# Nanobody design against a Granulicella tundricola nucleotidyltransferase family protein

Target, a nucleotidyltransferase family protein from Granulicella tundricola: MRKAVRVLAEHGIPSLVVGGYAVQEHGYARFTSDVDIVVPDVAAAMERLSISGFRVNPGSSMTLTDRVSKVEIDLLPGDGAVGPGPLMLPLPAVVSEEPTIATLRTLIEIKLSSYLGSPVSRLRDLADVIELIKANDLDESFALHEAVAGKFIEVLRDMRAEGNRSK

Starting nanobody (VHH), numbered sequentially along the chain: QVQLVESGGGLVQAGGSLRLSCAASGYTSGIDTMGWFRQAPGKEREGVAAMDLIVGLTLYADSVKGRFTISRDKGKNTVYLQMDSLKPEDTATYYCAALTRTSFVSDKYHWGQGTQVTVSS

The predicted pose of the binder on its target:
Amino acid sequence: MRKAVRVLAEHGIPSLVVGGYAVQEHGYARFTSDVDIVVPDVAAAMERLSISGFRVNPGSSMTLTDRVSKVEIDLLPGDGAVGPGPLMLPLPAVVSEEPTIATLRTLIEIKLSSYLGSPVSRLRDLADVIELIKANDLDESFALHEAVAGKFIEVLRDMRAEGNRSK
Amino acid sequence: QVQLVESGGGLVQAGGSLRLSCAASGYTSGIDTMGWFRQAPGKEREGVAAMDLIVGLTLYADSVKGRFTISRDKGKNTVYLQMDSLKPEDTATYYCAALTRTSFVSDKYHWGQGTQVTVSS
């Protein structure tokens, strides 16, 4: 991860870390083998990384592998859709050699958007939101974009029902 | 790389029960979610039930809630679909699916061959 962020910063490319590493930074430790990085221009970032110790994964326009560590990097388009869900990925503006991690609000928003767009295939994103709620003691006062706020309230309600009985 | 084998399909009268099984083999260490989809003739494939294998979160289609239950063997990559109170509209080919790696921009499905469930009225 740090190598990819540093290469992007050296070429003046803003970046924002999302996905499993951002989940860990907000207090839910789970295994993740992939690094998800939002950039303004995926093609430009792919080109710069591909000449800086990363291999473009066969048949992919968005995924590279570190030739040494074998860590996979998924590049995501800023202002791009989060699957068929209602929200767009944020456009990163920070150029930094230190990883810029998505805020808890942003992370929960994009995961709920992803889940709403394809609930069966994105069930892990909902599972992550539930664990982030627990790790950060979130309640109804936690402000979210209106397109996902209703789902967030529903999740909180379901979690309380689960706490009162077995499933 | 990943192979999924479904079993347990068959013919049953309305109101009856069936239990489907899906065993995953091959490279299974990256499987994070397993689930069941179904497809009736002339219809699109639809999600029926799914389970996140990390924390055990489950999801059901509204049409099967309260009648179908997804479960798994602890420590195995085998999931089950218990189907109770079956209706003729549940008639379909049922497919097991596994997701081995997911990102916000792509889903990687591995599909089984399918098992037929026929519910007679």
């Amino acid at each position: 991860m740090r190598k990819a962020v540093r290469v992007l910063a050296e070429h003046g490319i803003p970046s924002l870390v999302v996905g499993g590493y951002a989940v860990q930074e907000h207090g839910y430790a789970r295994f993740t083998s992939d690094v998800d990085i939002v950039v303004p221009d995926v093609a430009a970032a792919m080109e710069r990384l591909s000449i800086s110790g990363f291999r473009v994964n066969p048949g992919s326009s968005m995924t590279l592998t570190d030739r040494v560590s074998k860590v996979e990097i998924d590049l995501l388009p800023g202002d791009g859709a989060v699957g068929p869900g209602p929200l767009m990925l944020p456009l990163p503006a920070v150029v930094s050699e230190e990883p810029t991690i998505a805020t808890l609000r942003t992370l929960i928003e994009i995961k709920l958007s992803s889940y709403l767009g394809s609930p069966v295939s994105r069930l892990r994103d909902l599972a992550d939101v539930i664990e982030l709620i627990k790790a950060n003691d979130l309640d109804e006062s936690f402000a979210l974009h209106e397109a996902v706020a209703g789902k967030f309230i529903e999740v909180l309600r379901d979690m309380r029902a689960e706490g009162n009985r077995s499933k | 790389q990943v192979q999924l084998v479904e079993s347990g399909g068959g013919l049953v009268q309305a109101g009856g029960s069936l239990r489907l099984s899906c065993a995953a083999s091959g490279y299974t260490s990256g499987i994070d979610t397993m689930g069941w989809f179904r497809q009736a003739p002339g219809k699109e494939r639809e999600g029926v039930a799914a389970m996140d294998l990390i924390v055990g979160l489950t999801l059901y289609a509204d049409s099967v809630k309260g009648r179908f239950t997804i479960s798994r063997d602890k420590g195995k990559n085998t999931v089950y679909l218990q189907m109770d109170s079956l209706k003729p509209e549940d008639t379909a080919t049922y497919y097991c699916a596994a997701l081995t790696r997911t990102s916000f921009v792509s889903d990687k499905y591995h599909w089984g061959q399918g098992t037929q469930v026929t519910v007679s009225s």

All structures and outcomes below were predicted by a model and, though plausible, were not verified by experiment.

Round 1. S106T, in CDR3, ranked about the same as the starting sequence. Serine and threonine both only grazed target R122, so the added methyl group apparently found little to rest on. Binder F104 picked up a contact with target G19, but the mutation was not kept.

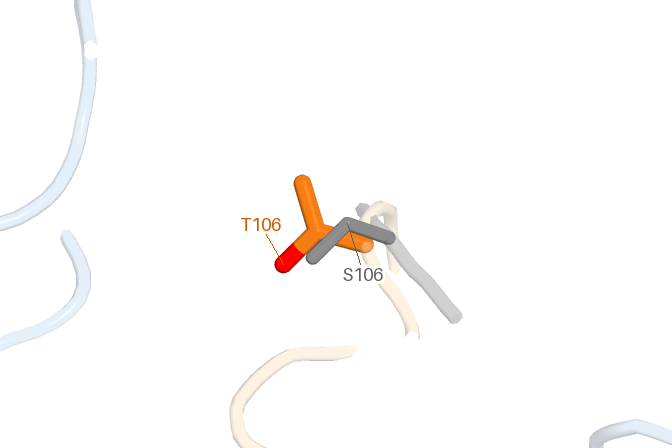
S106T, with the old side chain in gray and the new one in orange; target residues, blue in the close-ups, were too distant to be drawn here. Only one of the repeated predictions is pictured each time, with dashes for its possible hydrogen bonds; some don't hold up in repeat predictions, and the text doesn't count them.

Round 2. T102I, in CDR3, left the ranking essentially unchanged. Threonine had only brushed target R122, whereas the larger, nonpolar isoleucine packed against it. That extra contact brought no clear benefit, and the starting design remained the parent sequence.

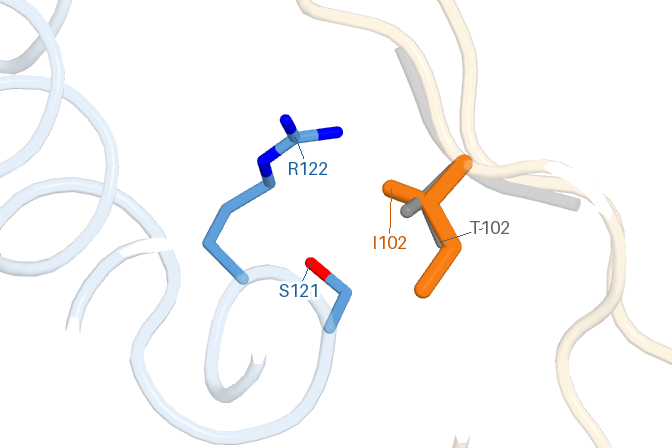
T102I beside target S121 and R122.

Round 3. Y109T, in CDR3, was expected to have little effect on affinity. The tyrosine had rested against target S121, while the shorter threonine made no lasting contact with the target. Binder D107 also lost its hydrogen bond and packing with S121, which suggested that these interactions contributed little. The mutation was not carried into the next round.

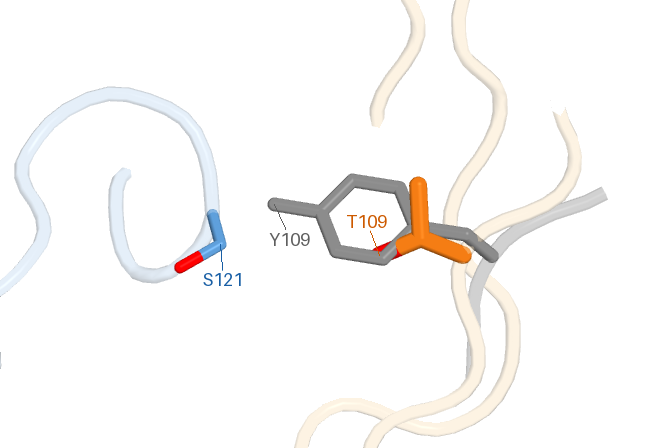
Y109T beside target S121.

Round 4. D52E, in CDR2, ranked better and gave a new parent sequence. The aspartate had packed against target L123 and formed a salt bridge with target R124. Glutamate kept both interactions and added packing against R124 and A127 in the same helical stretch. Its extra methylene probably let it cover more of that surface while preserving the charge pair. Elsewhere, binder D32 gained a backbone hydrogen bond to target R124 and binder R101 came against target R122, while binder Y109 lost its packing with target S121.

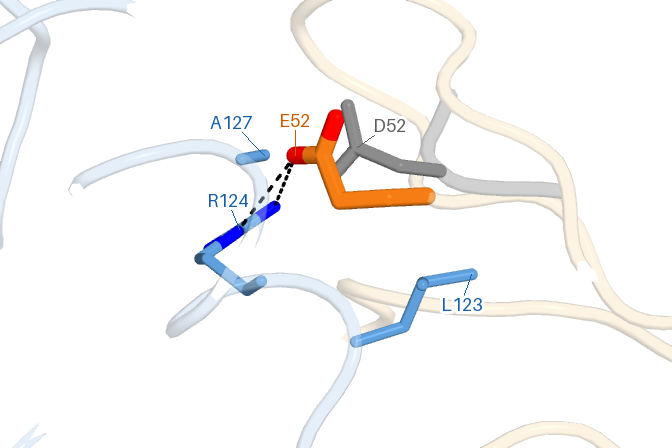
D52E with target L123, R124 and A127.

Round 5. I54D, in CDR2, ranked level with the parent sequence and was set aside. Isoleucine had lain against target R30 and R124; aspartate instead made a hydrogen bond to Y28, in a target loop. Binder Y109 regained its contact with target S121, and binder R101 moved away from the like-charged target R122. The gains and losses may have roughly cancelled.

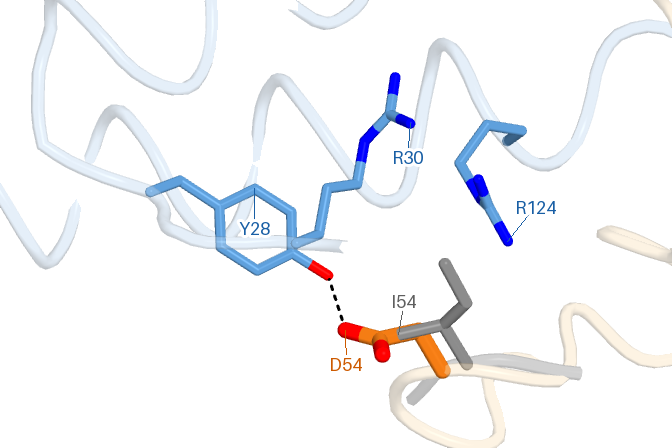
I54D with target Y28, R30 and R124.

Round 6. D107L, in CDR3, was expected to enhance affinity and joined D52E in the parent sequence. Aspartate had packed against and hydrogen-bonded to target S121, and had formed a salt bridge with target R122. Leucine gave up the polar interactions but packed against both residues. The surrounding loop also adjusted: binder F104 gained backbone hydrogen bonds to target D74 and R122 and exchanged contact with target V82 for D36, while binder S103 lost its backbone hydrogen bond to R122 and binder R101 its packing there. Leucine costs less to remove from water than a charged group, which may have helped, as may the adjusted loop.

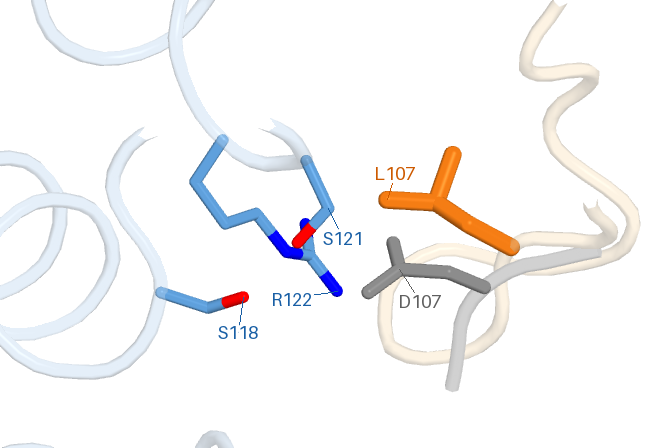
D107L with target S118, S121 and R122.

Round 7. M51L, in CDR2, ranked worse and was dropped. Both side chains made only marginal contact with target L123, and the variant even added packing from binder V55, S103 and V105 to target A127, D74 and L76, respectively. The contacts did not explain the decline.

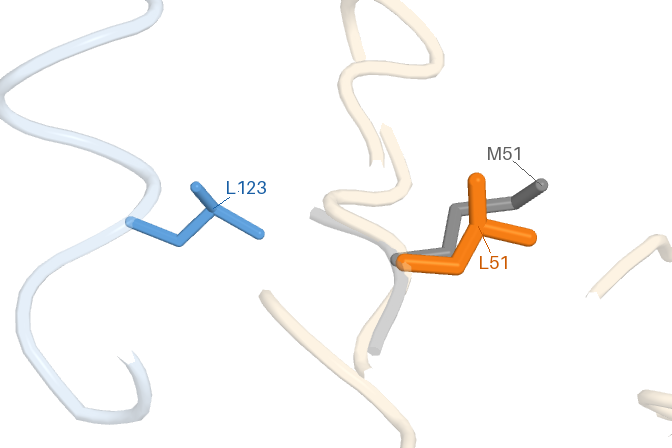
M51L beside target L123.

Round 8. L53P, in CDR2, was expected to reduce affinity and was not kept. Neither residue did more than graze target R124. Binder I31 gained a backbone hydrogen bond to R124 and binder V55 reached target A127, but binder L107 lost its packing against target R122. Proline restricts the backbone and lacks an amide hydrogen, so the cost may have come from altering the shape of CDR2.

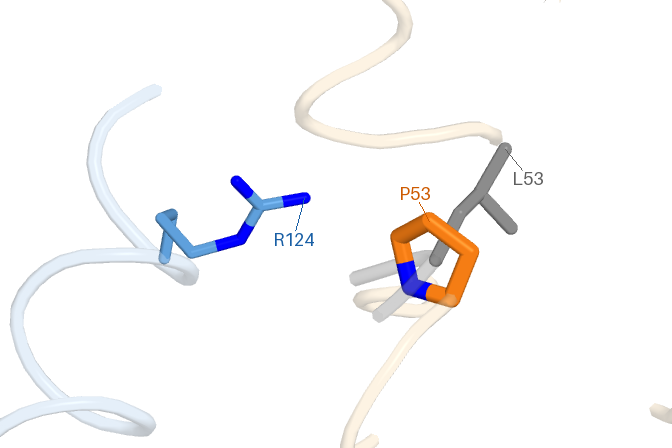
L53P beside target R124.

Round 9. S106E, in CDR3, made no appreciable difference to the ranking, and the parent sequence stood. Like serine, glutamate scarcely touched target R122. Placing an opposite charge near that arginine was not enough to produce a salt bridge.

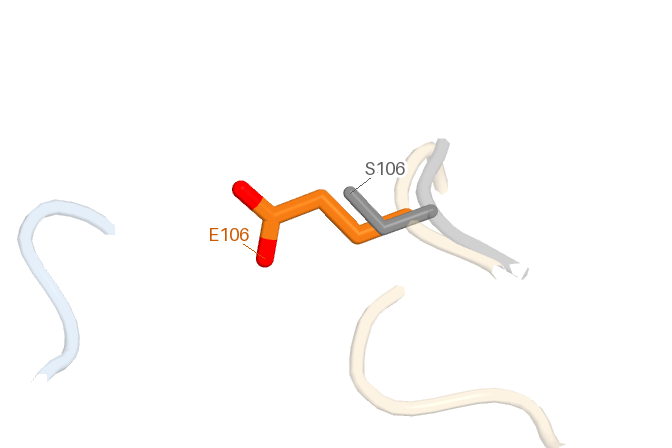
S106E, with no target residue near enough to be drawn.

Round 10. V55T+L99N+S106Y+Y109T ranked better, and all four mutations entered the parent sequence. In CDR2, T55 packed against target E131 as valine had. In CDR3, N99 replaced leucine's packing against target S121 with a hydrogen bond to that residue's backbone. Binder Y106 only skimmed target R122, and T109 lost tyrosine's faint contact with target V120 and S121. Meanwhile, binder R101 left the vicinity of the positively charged R122, gaining a salt bridge with target D34 and packing against the target strand residues T63 and E72. Binder D32 lost its salt bridge with target R124, and binder F104 its contact with target D36. The new hydrogen bond and the more acidic surroundings of R101 were plausible sources of the gain, but no single mutation could be credited.

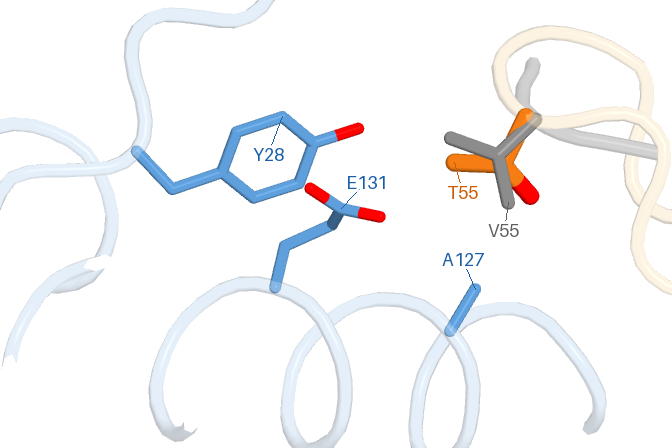
V55T with target Y28, A127 and E131.

Round 11. T55Y, in CDR2, ranked far worse and was discarded. Threonine had packed only against target E131. Tyrosine also reached target Y28, R30, R124, A127 and D128, with hydrogen bonds to R30 and D128, and binder D32 recovered its salt bridge with R124. However, binder I54 lost contact with R30, and binder R101 lost its packing against target T63 and E72. The bulky ring may have made its contacts at the price of shifting other parts of the interface.

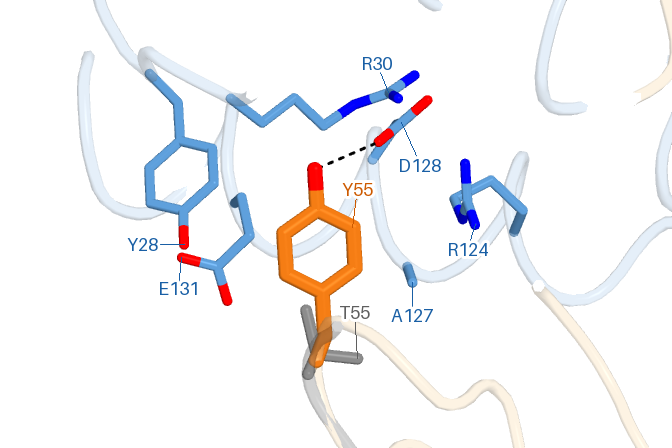
T55Y with target Y28, R30, R124, A127, D128 and E131.

Round 12. With I54F, in CDR2, predicted affinity stayed about the same. Phenylalanine kept isoleucine's contact with target R30 and exchanged target R124 for Y28, while binder L59 gained packing against target Y115. Together with round 5, this suggested that position 54 tolerated quite different side chains. The parent sequence retained isoleucine.

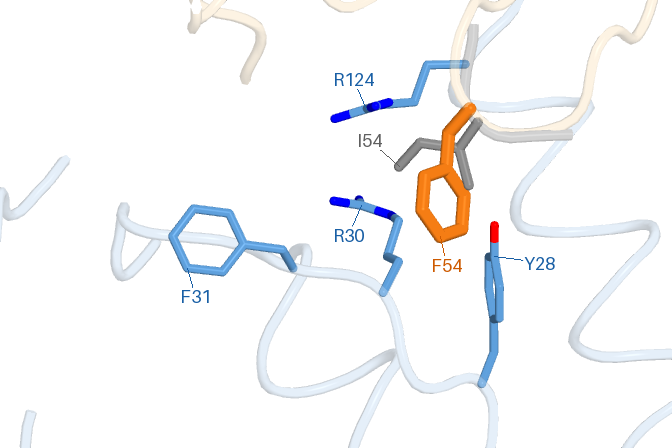
I54F with target Y28, R30, F31 and R124.

Round 13. T33D+L57K+L59D+L107Q ranked far worse and was rejected. The variant could not be placed reliably on the target, so only the old contacts offered clues. In CDR2, L57 had covered target L123, L126, A127 and I130, and L59 had covered target P119, V120 and L123. T33 in CDR1 and L107 in CDR3 had made only light contact around target S121. Putting charged groups against the nonpolar helical surface was the likeliest cause, although none of these mutations was tested alone.

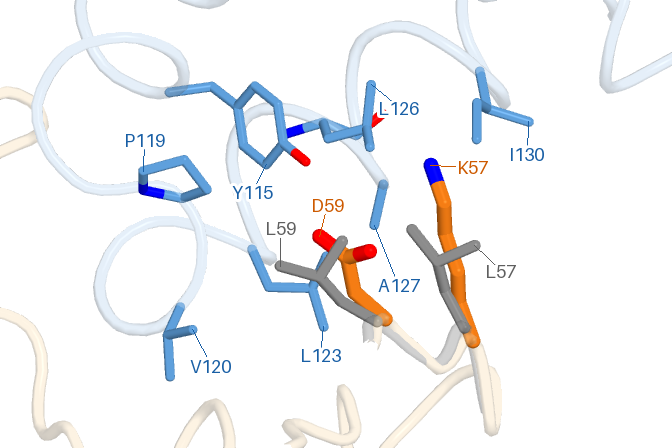
L57K+L59D, laid onto the parent sequence's pose, with target Y115, P119, V120, L123, L126, A127 and I130.

Round 14. T55D, in CDR2, was expected to reduce affinity sharply and was not adopted. Threonine had sat against target E131, and with aspartate no dependable binding position emerged. Repulsion between the carboxylates was a reasonable explanation. Given the results with valine, threonine and tyrosine, the site appeared to suit a small, uncharged side chain.

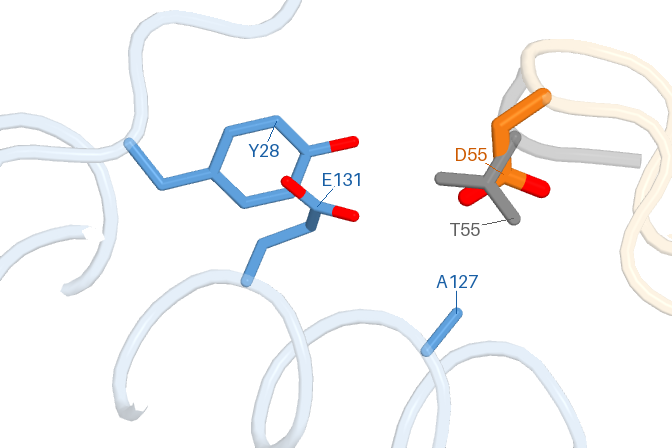
T55D, laid onto the parent sequence's pose, with target Y28, A127 and E131.

Round 15. D32K, in CDR1, ranked far worse, leaving the parent sequence in place. Aspartate had packed against target R124 and made a backbone hydrogen bond to it, whereas the lysine variant's placement was too uncertain to assign contacts. Although D32 no longer formed a salt bridge in the parent sequence, a positive charge so near the arginine was probably repelled.

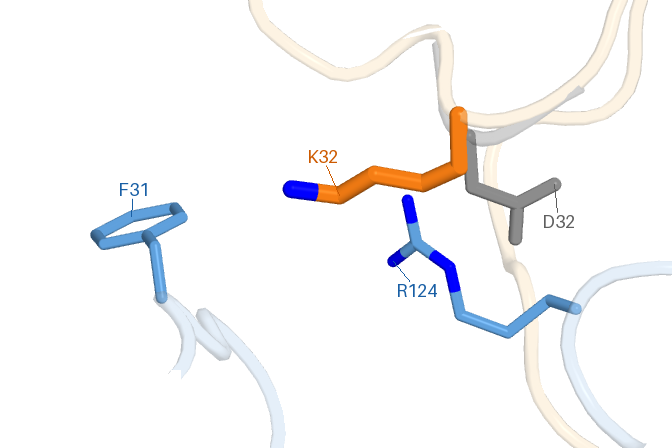
D32K, laid onto the parent sequence's pose, with target F31 and R124.

Round 16. R101I, in CDR3, was expected to reduce affinity greatly and was dropped. Arginine had formed salt bridges with target D34, E72 and D74 and packed against D34, T63 and E72. Isoleucine, short and uncharged, kept only a glancing contact with D34. Binder I54 also lost its packing against target R124, while binder D32 regained its salt bridge there. Losing the charge match with the acidic patch most likely accounted for the decline.

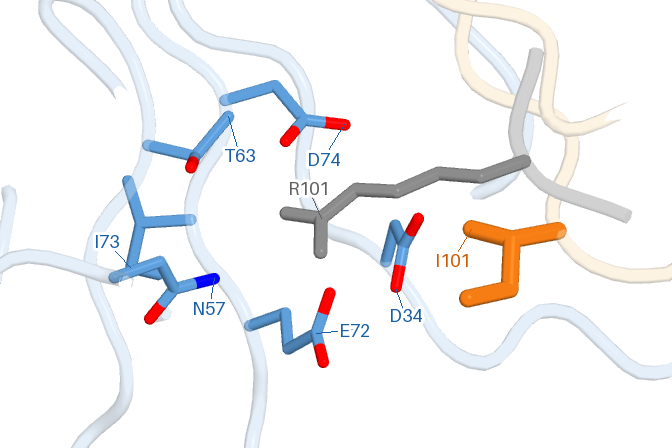
R101I with target D34, N57, T63, E72, I73 and D74.

Round 17. T55A+L59F+F104W+V105F ranked far worse and was not kept. In CDR2, A55 lost the packing against target E131 and only brushed Y28 and A127, while F59 held target V120 and L123 but lost P119. In CDR3, F104 had nestled among target V18, L89, I110, K111 and S114; tryptophan kept only I110 of these and lay against D36, L76 and V82. Binder F105 kept target L76 and traded M62 for P77 and L89. Both new CDR3 residues made backbone hydrogen bonds to target R122. Binder R101 gained a salt bridge with target D36 but lost its interactions with T63 and E72. The larger rings may have pushed CDR3 out of a better fit, though their effect could not be separated from the CDR2 changes.

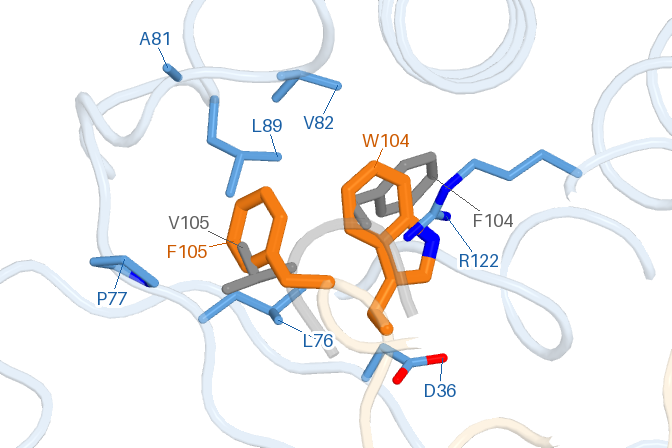
F104W+V105F with target D36, L76, P77, A81, V82, L89 and R122.

The best design was the parent sequence from round 10, carrying D52E+V55T+L99N+S106Y+D107L+Y109T. It ranked far better than the starting nanobody, and its interface was predicted with confidence.

Final sequence: QVQLVESGGGLVQAGGSLRLSCAASGYTSGIDTMGWFRQAPGKEREGVAAMELITGLTLYADSVKGRFTISRDKGKNTVYLQMDSLKPEDTATYYCAANTRTSFVYLKTHWGQGTQVTVSS

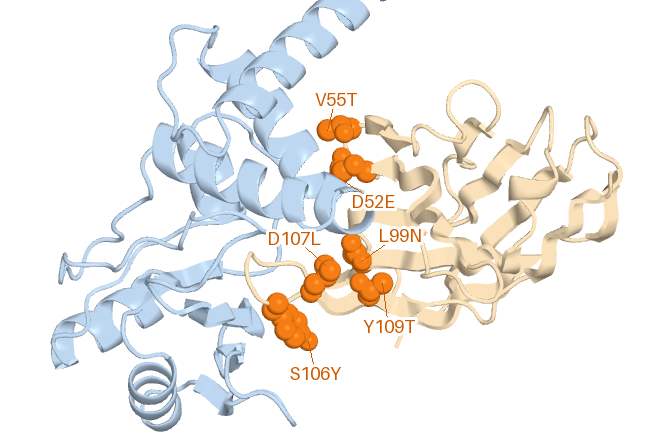
The whole final complex, with the target in pale blue, the binder in pale orange and the side chains that differ from the start as orange spheres.

The predictions favored a binder that covered the target's helical surface from P119 to I130 with nonpolar side chains, supplied by binder F37, A50, L57 and L59. Around target R124 they favored acidic residues at binder positions 32 and 52, with glutamate preferred to aspartate at 52. Binder position 55, against target E131, did best with a small, neutral residue such as threonine or valine.

In CDR3, the predictions favored arginine at 101, facing target D34, E72 and D74, and leucine over aspartate at 107. The best design also placed F104 among target V18, L89 and I110, set V105 against target M62 and L76, and used N99 to hydrogen-bond to the backbone of target S121, although these three positions were never varied alone. Binder positions 54, 102, 106 and 109 tolerated the substitutions tried.

The predictions disfavored lysine at binder position 32, aspartate or tyrosine at 55, isoleucine at 101, leucine at 51 and proline at 53. Charges at 57 and 59 and larger rings at 104 and 105 also looked risky, but were seen only in combinations. Across the rounds, matching the local charge and available space seemed to matter more than simply adding contacts.